Designing a nanobody against an immunity 52 family protein

The target is an immunity 52 family protein from Gammaproteobacteria.

Target sequence: MRFEDGGALVAAIPDVKPIVIRVIQLAVELWPELDWCVLAPKDHYLRTKVFKDRQTVGWVGFCPHVLRAGDFPSADQLIDIPKRGTLIVSCPQVMDEGKRADVQRVAEIDIKLAELGYLPLFMN

Starting nanobody, numbered sequentially rather than by an antibody scheme: DVQLQESGGGLVQAGGSLRLSCAASGSSERIHMAGWWRQAPGKEREFVARITHQGFTKLADSVKGRFTISIDSAENTLALQMNRLKPEDTAVYYCFAFGRGKYWGQGTQVTVSS

The predicted pose of the binder on its target:
């Protein structure tokens, strides 16, 4: 899942964060084969990802592993989804890929996931 | 696959400086992130520093303010500048690169005498 216009449309929706979290939770609950689900700005996929050949946590992402909060100090939230994994909220507001601090938060999370072996390669 | 070769290790007195370099060969695959880990005798390998292709750096708390990581784009090499060295910095230093997979160098010894 990705959005066009660098997240400007998503950022215009009041209280969008709880809505995004709920939508991803439902997708994970209703689709048992879902391995990875992420909401991120389009330009993050093109320009700001650390690992060009792997997934990313983006702004809000589902990781099919149990995570320790102490491993992810840059994340805004880790939300356990019982028997499925962890929902990661990287930034407290909608991720802005033009904002170095937001890009760096996501980078730190993606690097740690990759170090743990939890950041999957794209199929080629 | 990518081969990594470290250089610049050696013996130095406490308070001194060394500059480690790491060169990549064998493959033209994109390297997304690279860095340095170290291992002292009888201890587990520990993180020292890393840098991403965007220039985002991170250093271990024990070396902040003393070590600097950089990429020399002219030579396409990874460097670690180590200043104000302490005996506790004595270790084998390994270059690390994350491309399609994880790649490690063979290590270079750094010994800091008191």
């Amino acid at each position: 899942m990705r959005f066009e216009d660098g997240g400007a449309l998503v950022a215009a929706i009041p209280d969008v964060k709880p809505i995004v979290i709920r939508v991803i939770q439902l997708a994970v609950e209703l689709w048992p084969e879902l391995d990875w689900c992420v909401l991120a700005p389009k330009d993050h996929y093109l320009r700001t990802k650390v690992f060009k050949d792997r997934q990313t946590v983006g702004w809000v992402g589902f990781c099919p592993h149990v995570l320790r909060a102490g491993d992810f100090p840059s994340a805004d939230q880790l939300i356990d989804i019982p028997k499925r994994g962890t929902l990661i909220v990287s930034c407290p507001q909608v991720m802005d890929e033009g904002k170095r601090a937001d890009v760096q938060r996501v980078a730190e999370i993606d690097i740690k996931l990759a170090e743990l072996g939890y950041l999957p390669l794209f199929m080629n | 696959d990518v081969q990594l070769q470290e250089s610049g290790g050696g013996l130095v007195q406490a308070g001194g400086s060394l500059r480690l370099s790491c060169a990549a060969s064998g493959s033209s695959e994109r390297i997304h992130m690279a860095g340095w880990w170290r291992q002292a005798p009888g201890k587990e390998r520990e993180f020292v520093a890393r840098i991403t292709h965007q220039g985002f750096t991170k250093l271990a708390d024990s070396v902040k303010g003393r070590f600097t990581i950089s990429i020399d784009s002219a030579e396409n090499t990874l460097a670690l500048q180590m200043n104000r060295l302490k005996p506790e910095d004595t270790a084998v230093y390994y270059c690390f690169a994350f491309g399609r997979g994880k790649y490690w160098g063979q290590g270079t010894q750094v010994t800091v005498s008191s």

Every structure and verdict on binding here is a computed prediction, and none has been measured.

1. Problem: What does Phe98→Trp do in the binder's CDR3 loop? Solution: The calculation favors it, and it becomes the baseline. Both rings rest on target Phe51 and Ala114, but tryptophan trades target Arg54 for Glu115. Its broader surface may outweigh the hydrogen bonds lost by binder Arg100 and Lys102.

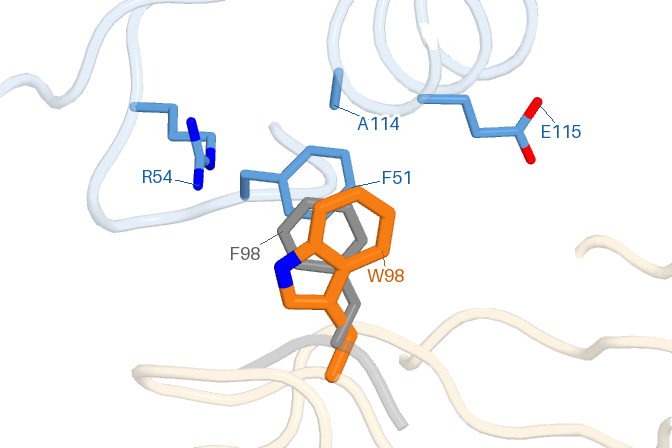
Phe98→Trp, with the old side chain gray, the new one orange, and target Phe51, Arg54, Ala114 and Glu115 blue. In every panel, a dashed line is a polar contact in that particular model; the text goes by what most predictions agree on, which may be fewer bonds.

2. Problem: How does His32→Asn fare in CDR1? Solution: The calculation is about indifferent, so the baseline stays. Asparagine still touches target Val50 and Phe51 and hydrogen-bonds to the Lys52 backbone. Histidine's additional bonds, to target Asp53 and the Val50 backbone, appear dispensable.

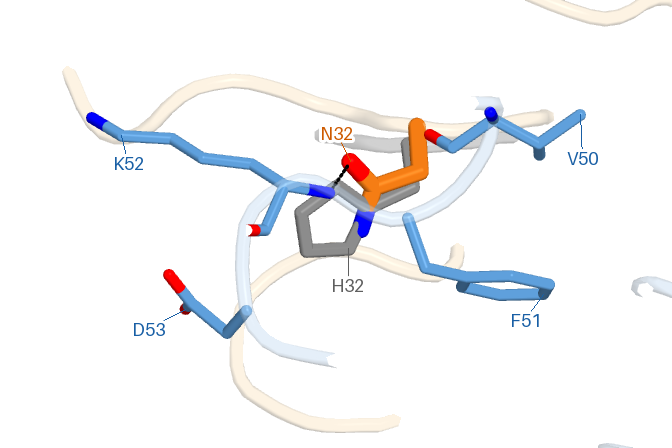
His32→Asn beside target Val50, Phe51, Lys52 and Asp53.

3. Problem: What follows from Arg50→Gln in CDR2? Solution: This mutant is disfavored. Arginine only grazes target Glu108 and Ile111 in the baseline, and glutamine retains just a faint touch on Ile111. Positive charge near the acidic Glu108 may matter even without close contact.

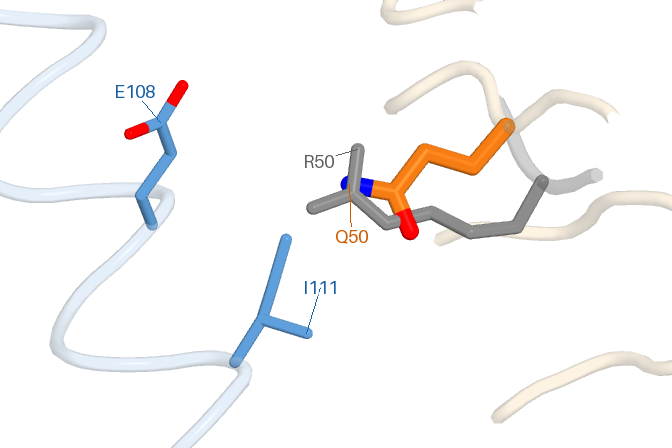
Arg50→Gln near target Glu108 and Ile111.

4. Problem: How is Thr52→Gly in CDR2 judged? Solution: It is strongly disfavored. Threonine sits against target Val50, whereas the mutant cannot be placed reliably on the target. Glycine removes the side chain and may also loosen the loop.

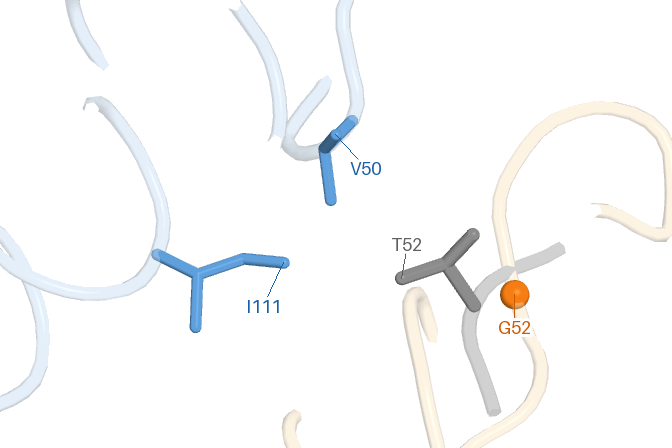
Thr52→Gly with target Val50 and Ile111.

5. Problem: What happens with Phe56→Leu in CDR2? Solution: The calculation disfavors it. Phenylalanine lies along a target helix, across Arg100, Val103, Gln104 and Ala107. Leucine is also hydrophobic but misses Ala107, suggesting that this surface suits a broad ring.

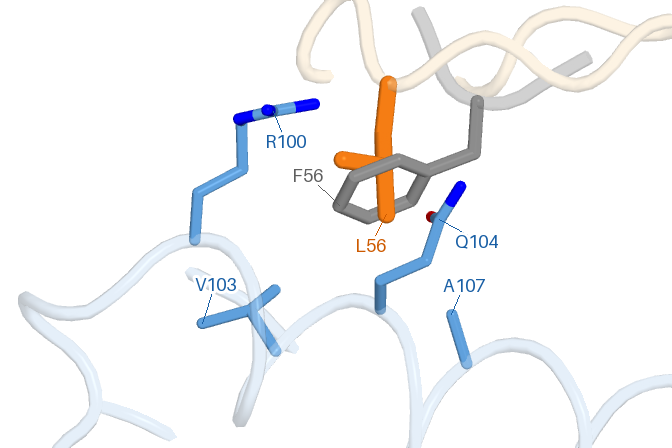
Phe56→Leu against target Arg100, Val103, Gln104 and Ala107.

6. Problem: Where does Trp98→Tyr in CDR3 leave the design? Solution: It ends up heavily disfavored. Tyrosine keeps target Phe51 and Ala114, even bonding to the latter's backbone, but loses Glu115. Binder His32 also gives up hydrogen bonds, so the cost may extend beyond the smaller ring.

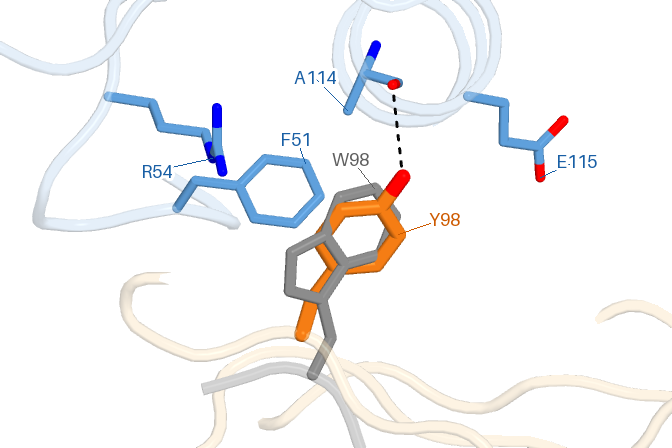
Trp98→Tyr among target Phe51, Arg54, Ala114 and Glu115.

7. Problem: What comes of pairing Arg50→His/His53→Lys in CDR2? Solution: The pair is disfavored. Binder His50 settles on target Ile111 but lacks arginine's light contact with Glu108. Binder Lys53 loses histidine's hydrogen bonds to the backbone of target Lys49 and Val50 and finds no lasting partner. Either mutation could be responsible.

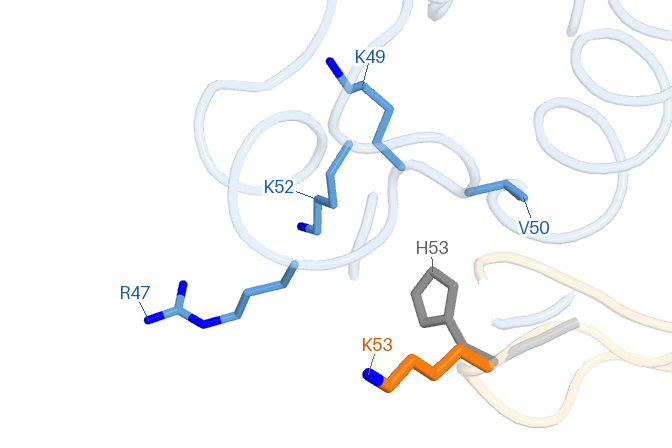
His53→Lys near target Arg47, Lys49, Val50 and Lys52.

8. Problem: How does Phe56→Leu/Arg100→Lys, spanning CDR2 and CDR3, compare with the baseline? Solution: The calculation disfavors it. Leucine now misses both Arg100 and Ala107 of the target, and the new lysine loses a faint contact with target Asp53. Since Phe56→Leu is disfavored alone, it is the likelier cause.

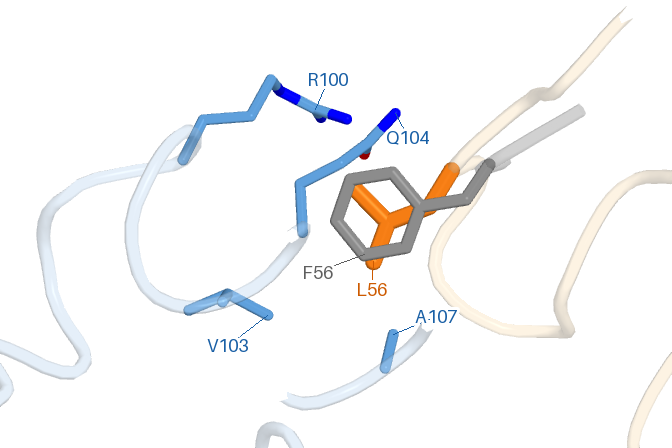
Phe56→Leu with target Arg100, Val103, Gln104 and Ala107.

9. Problem: What is the effect of His53→Pro in CDR2? Solution: Proline is disfavored. Histidine's packing on target Val50 disappears, along with its bonds to the Lys49 and Val50 backbone. Proline cannot donate a hydrogen bond, but lysine can and also loses these contacts, so histidine's shape probably matters too.

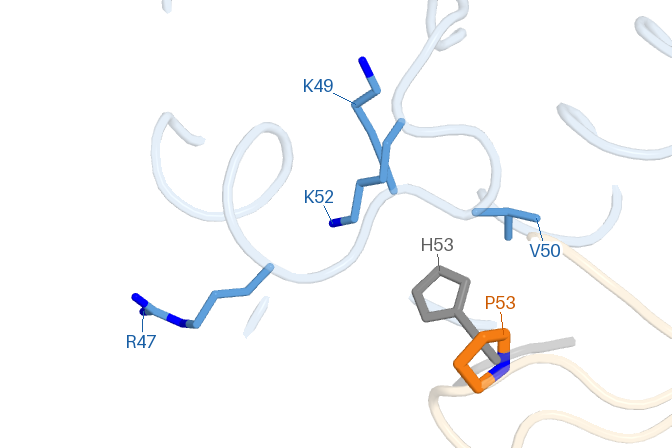
His53→Pro beside target Arg47, Lys49, Val50 and Lys52.

10. Problem: What does the calculation make of Arg50→Gly/Phe56→Leu in CDR2? Solution: It strongly disfavors them. The original residues both face the target's helical surface, and the mutant has no dependable binding position. Losing arginine plausibly compounds the cost already seen for leucine.

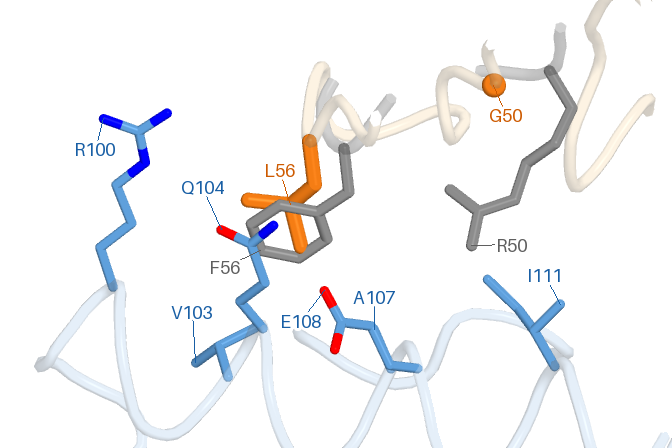
Arg50→Gly/Phe56→Leu with target Arg100, Val103, Gln104, Ala107, Glu108 and Ile111.

11. Problem: How does Phe56→His in CDR2 turn out? Solution: It is disfavored by a wide margin. Of phenylalanine's contacts along the helix, only a brush with target Val103 remains. Histidine is smaller and more polar, so aromatic character alone seems insufficient.

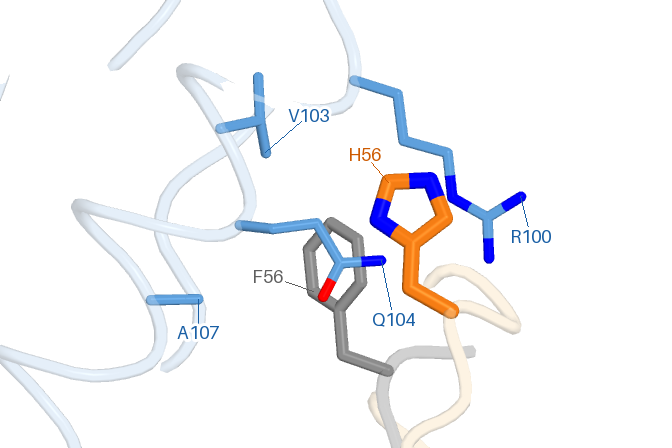
Phe56→His facing target Arg100, Val103, Gln104 and Ala107.

12. Problem: What does Arg100→Lys in CDR3 do by itself? Solution: It is neither favored nor disfavored, and the baseline stands. Both positive side chains merely skim target Asp53. This supports leucine as the source of the loss in mutant 8.

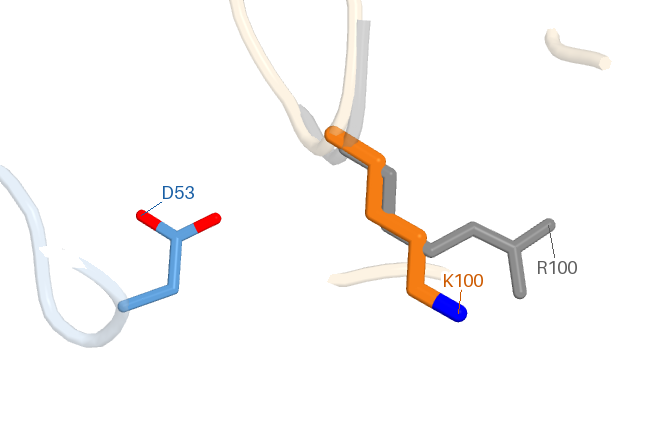
Arg100→Lys near target Asp53.

13. Problem: What is the verdict on Thr52→Val in CDR2? Solution: Valine is disfavored. Similar in size to threonine, it still meets target Val50, so the direct contact does not explain the result. The missing hydroxyl may affect loop shape, since binder Phe56 loses target Ala107.

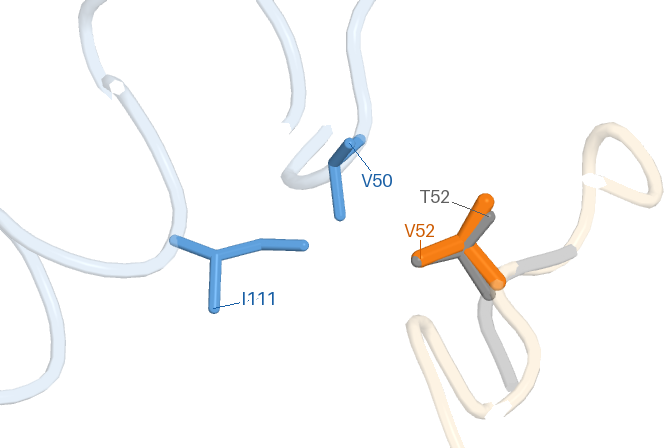
Thr52→Val beside target Val50 and Ile111.

14. Problem: How does the CDR2 combination Arg50→His/Phe56→Ala fare? Solution: The calculation disfavors it sharply. No trustworthy arrangement of the complex emerges. The mutant lacks both the arginine near target Glu108 and the ring over target Val103 and Ala107, and their contributions cannot be separated.

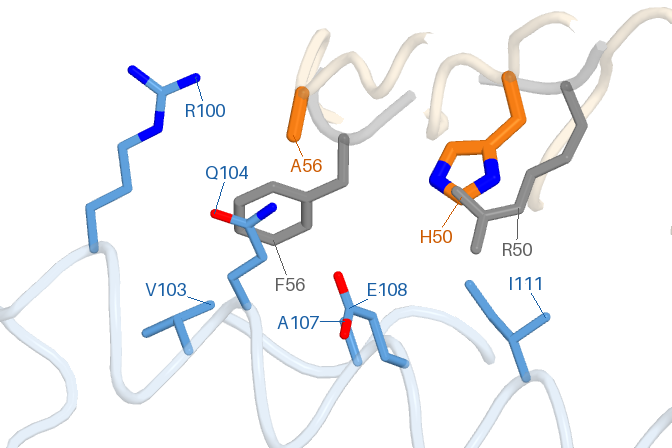
Arg50→His/Phe56→Ala with target Arg100, Val103, Gln104, Ala107, Glu108 and Ile111.

15. Problem: What results from His32→Leu in CDR1? Solution: This mutant is strongly disfavored. Leucine touches target Phe51 but makes none of histidine's hydrogen bonds. Because asparagine is tolerated and keeps the bond to the target Lys52 backbone, that bond looks like the important one.

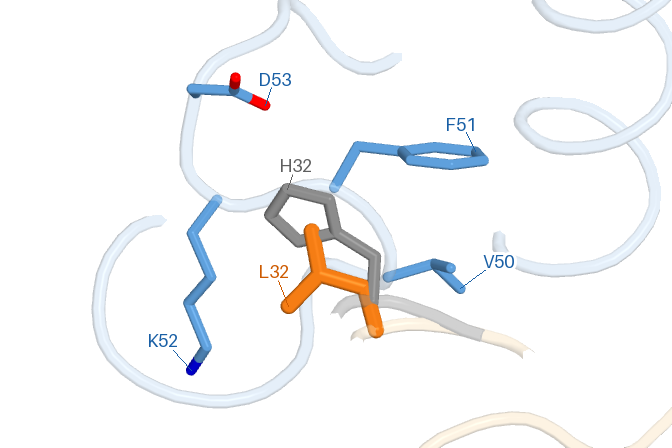
His32→Leu against target Val50, Phe51, Lys52 and Asp53.

16. Problem: What results from Gln54→Leu in CDR2? Solution: This mutant is favored and becomes the baseline. A hydrogen bond to the target Thr48 backbone gives way to packing against that residue. Contact with target Val50 persists, as does a bond from the binder backbone to target Arg100. A nonpolar side chain apparently suits the methyl groups of this threonine and valine.

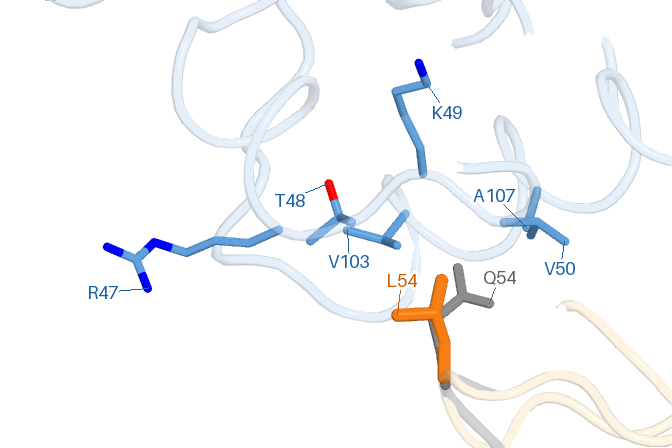
Gln54→Leu among target Arg47, Thr48, Lys49, Val50, Val103 and Ala107.

17. Problem: How is His32→Asn/Arg50→Ser, across CDR1 and CDR2, judged? Solution: The calculation disfavors it. Asparagine keeps the bond to the target Lys52 backbone, but short, neutral serine loses the salt bridge that arginine makes with target Glu108 in this baseline. Since His32→Asn alone changes little in mutant 2, the lost charge is the likelier cause.

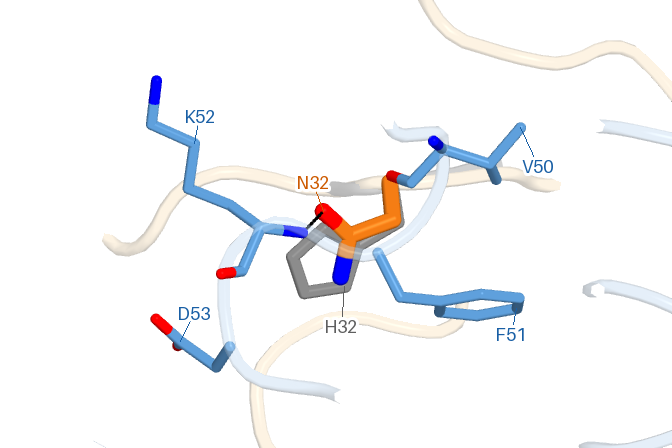
His32→Asn with target Val50, Phe51, Lys52 and Asp53.

18. Problem: What happens with His32→Asn/Gly99→Leu, across CDR1 and CDR3? Solution: The calculation favors the pair, and both enter the baseline. Asparagine retains target Phe51 and the Lys52 backbone bond while letting go of Val50 and Asp53. Glycine lightly touches target Asp53, whereas leucine has no stable partner, so the direct contacts do not explain the gain. The loops may settle differently, as binder Met33 gains target Phe51 and binder His53 gains target Lys52. Gly99→Leu is untested alone, so the credit stays with the pair.

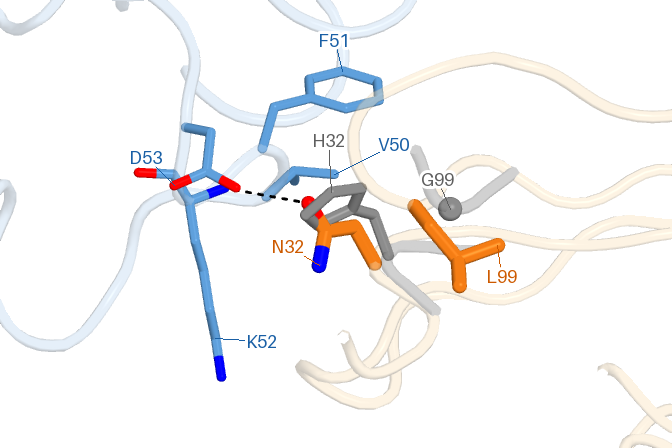
His32→Asn/Gly99→Leu near target Val50, Phe51, Lys52 and Asp53.

19. Problem: Where does Leu54→Ser in CDR2 lead? Solution: The result is heavily disfavored. Leucine's packing on target Thr48 and Val50 and its backbone bond to target Arg100 vanish, leaving glancing contacts with target Arg47 and Thr48. Serine is probably too short for a space that glutamine and leucine both reach.

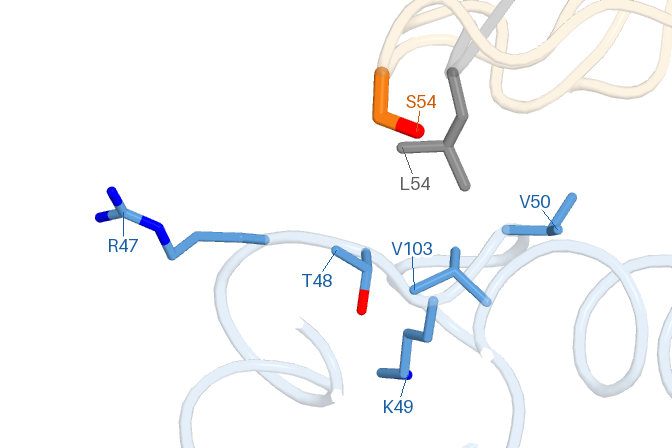
Leu54→Ser beside target Arg47, Thr48, Lys49, Val50 and Val103.

The best design overall is mutant 18, which carries His32→Asn/Gln54→Leu/Phe98→Trp/Gly99→Leu. The calculation strongly favors it over the start and models its interface with confidence.

Final sequence: DVQLQESGGGLVQAGGSLRLSCAASGSSERINMAGWWRQAPGKEREFVARITHLGFTKLADSVKGRFTISIDSAENTLALQMNRLKPEDTAVYYCFAWLRGKYWGQGTQVTVSS

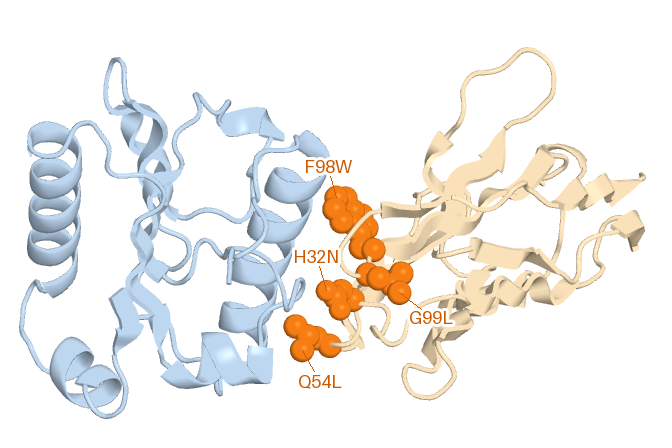
The final complex, with the target pale blue, the binder pale orange and the mutated side chains as orange spheres.

The predictions favor a binder that holds both the target loop from Lys49 to Arg54 and the neighboring helical surface. Along the loop, they prefer side chains that hydrogen-bond to the target backbone: histidine or asparagine at binder position 32 and histidine at 53, with threonine packing at 52. They also favor hydrophobic bulk, with binder Leu54 on target Thr48 and Val50, binder Phe56 along the helix, and binder Trp98 on target Phe51 and Ala114. Binder Arg50 supplies a positive partner for target Glu108. Binder position 100 accepts arginine or lysine where tested, and Leu99 is supported only alongside Asn32.

For predicted binding, the binder changes to avoid are leucine at 32, loss of arginine at 50, glycine or valine at 52, proline at 53, serine at 54, smaller or more polar side chains at 56, and smaller rings at 98.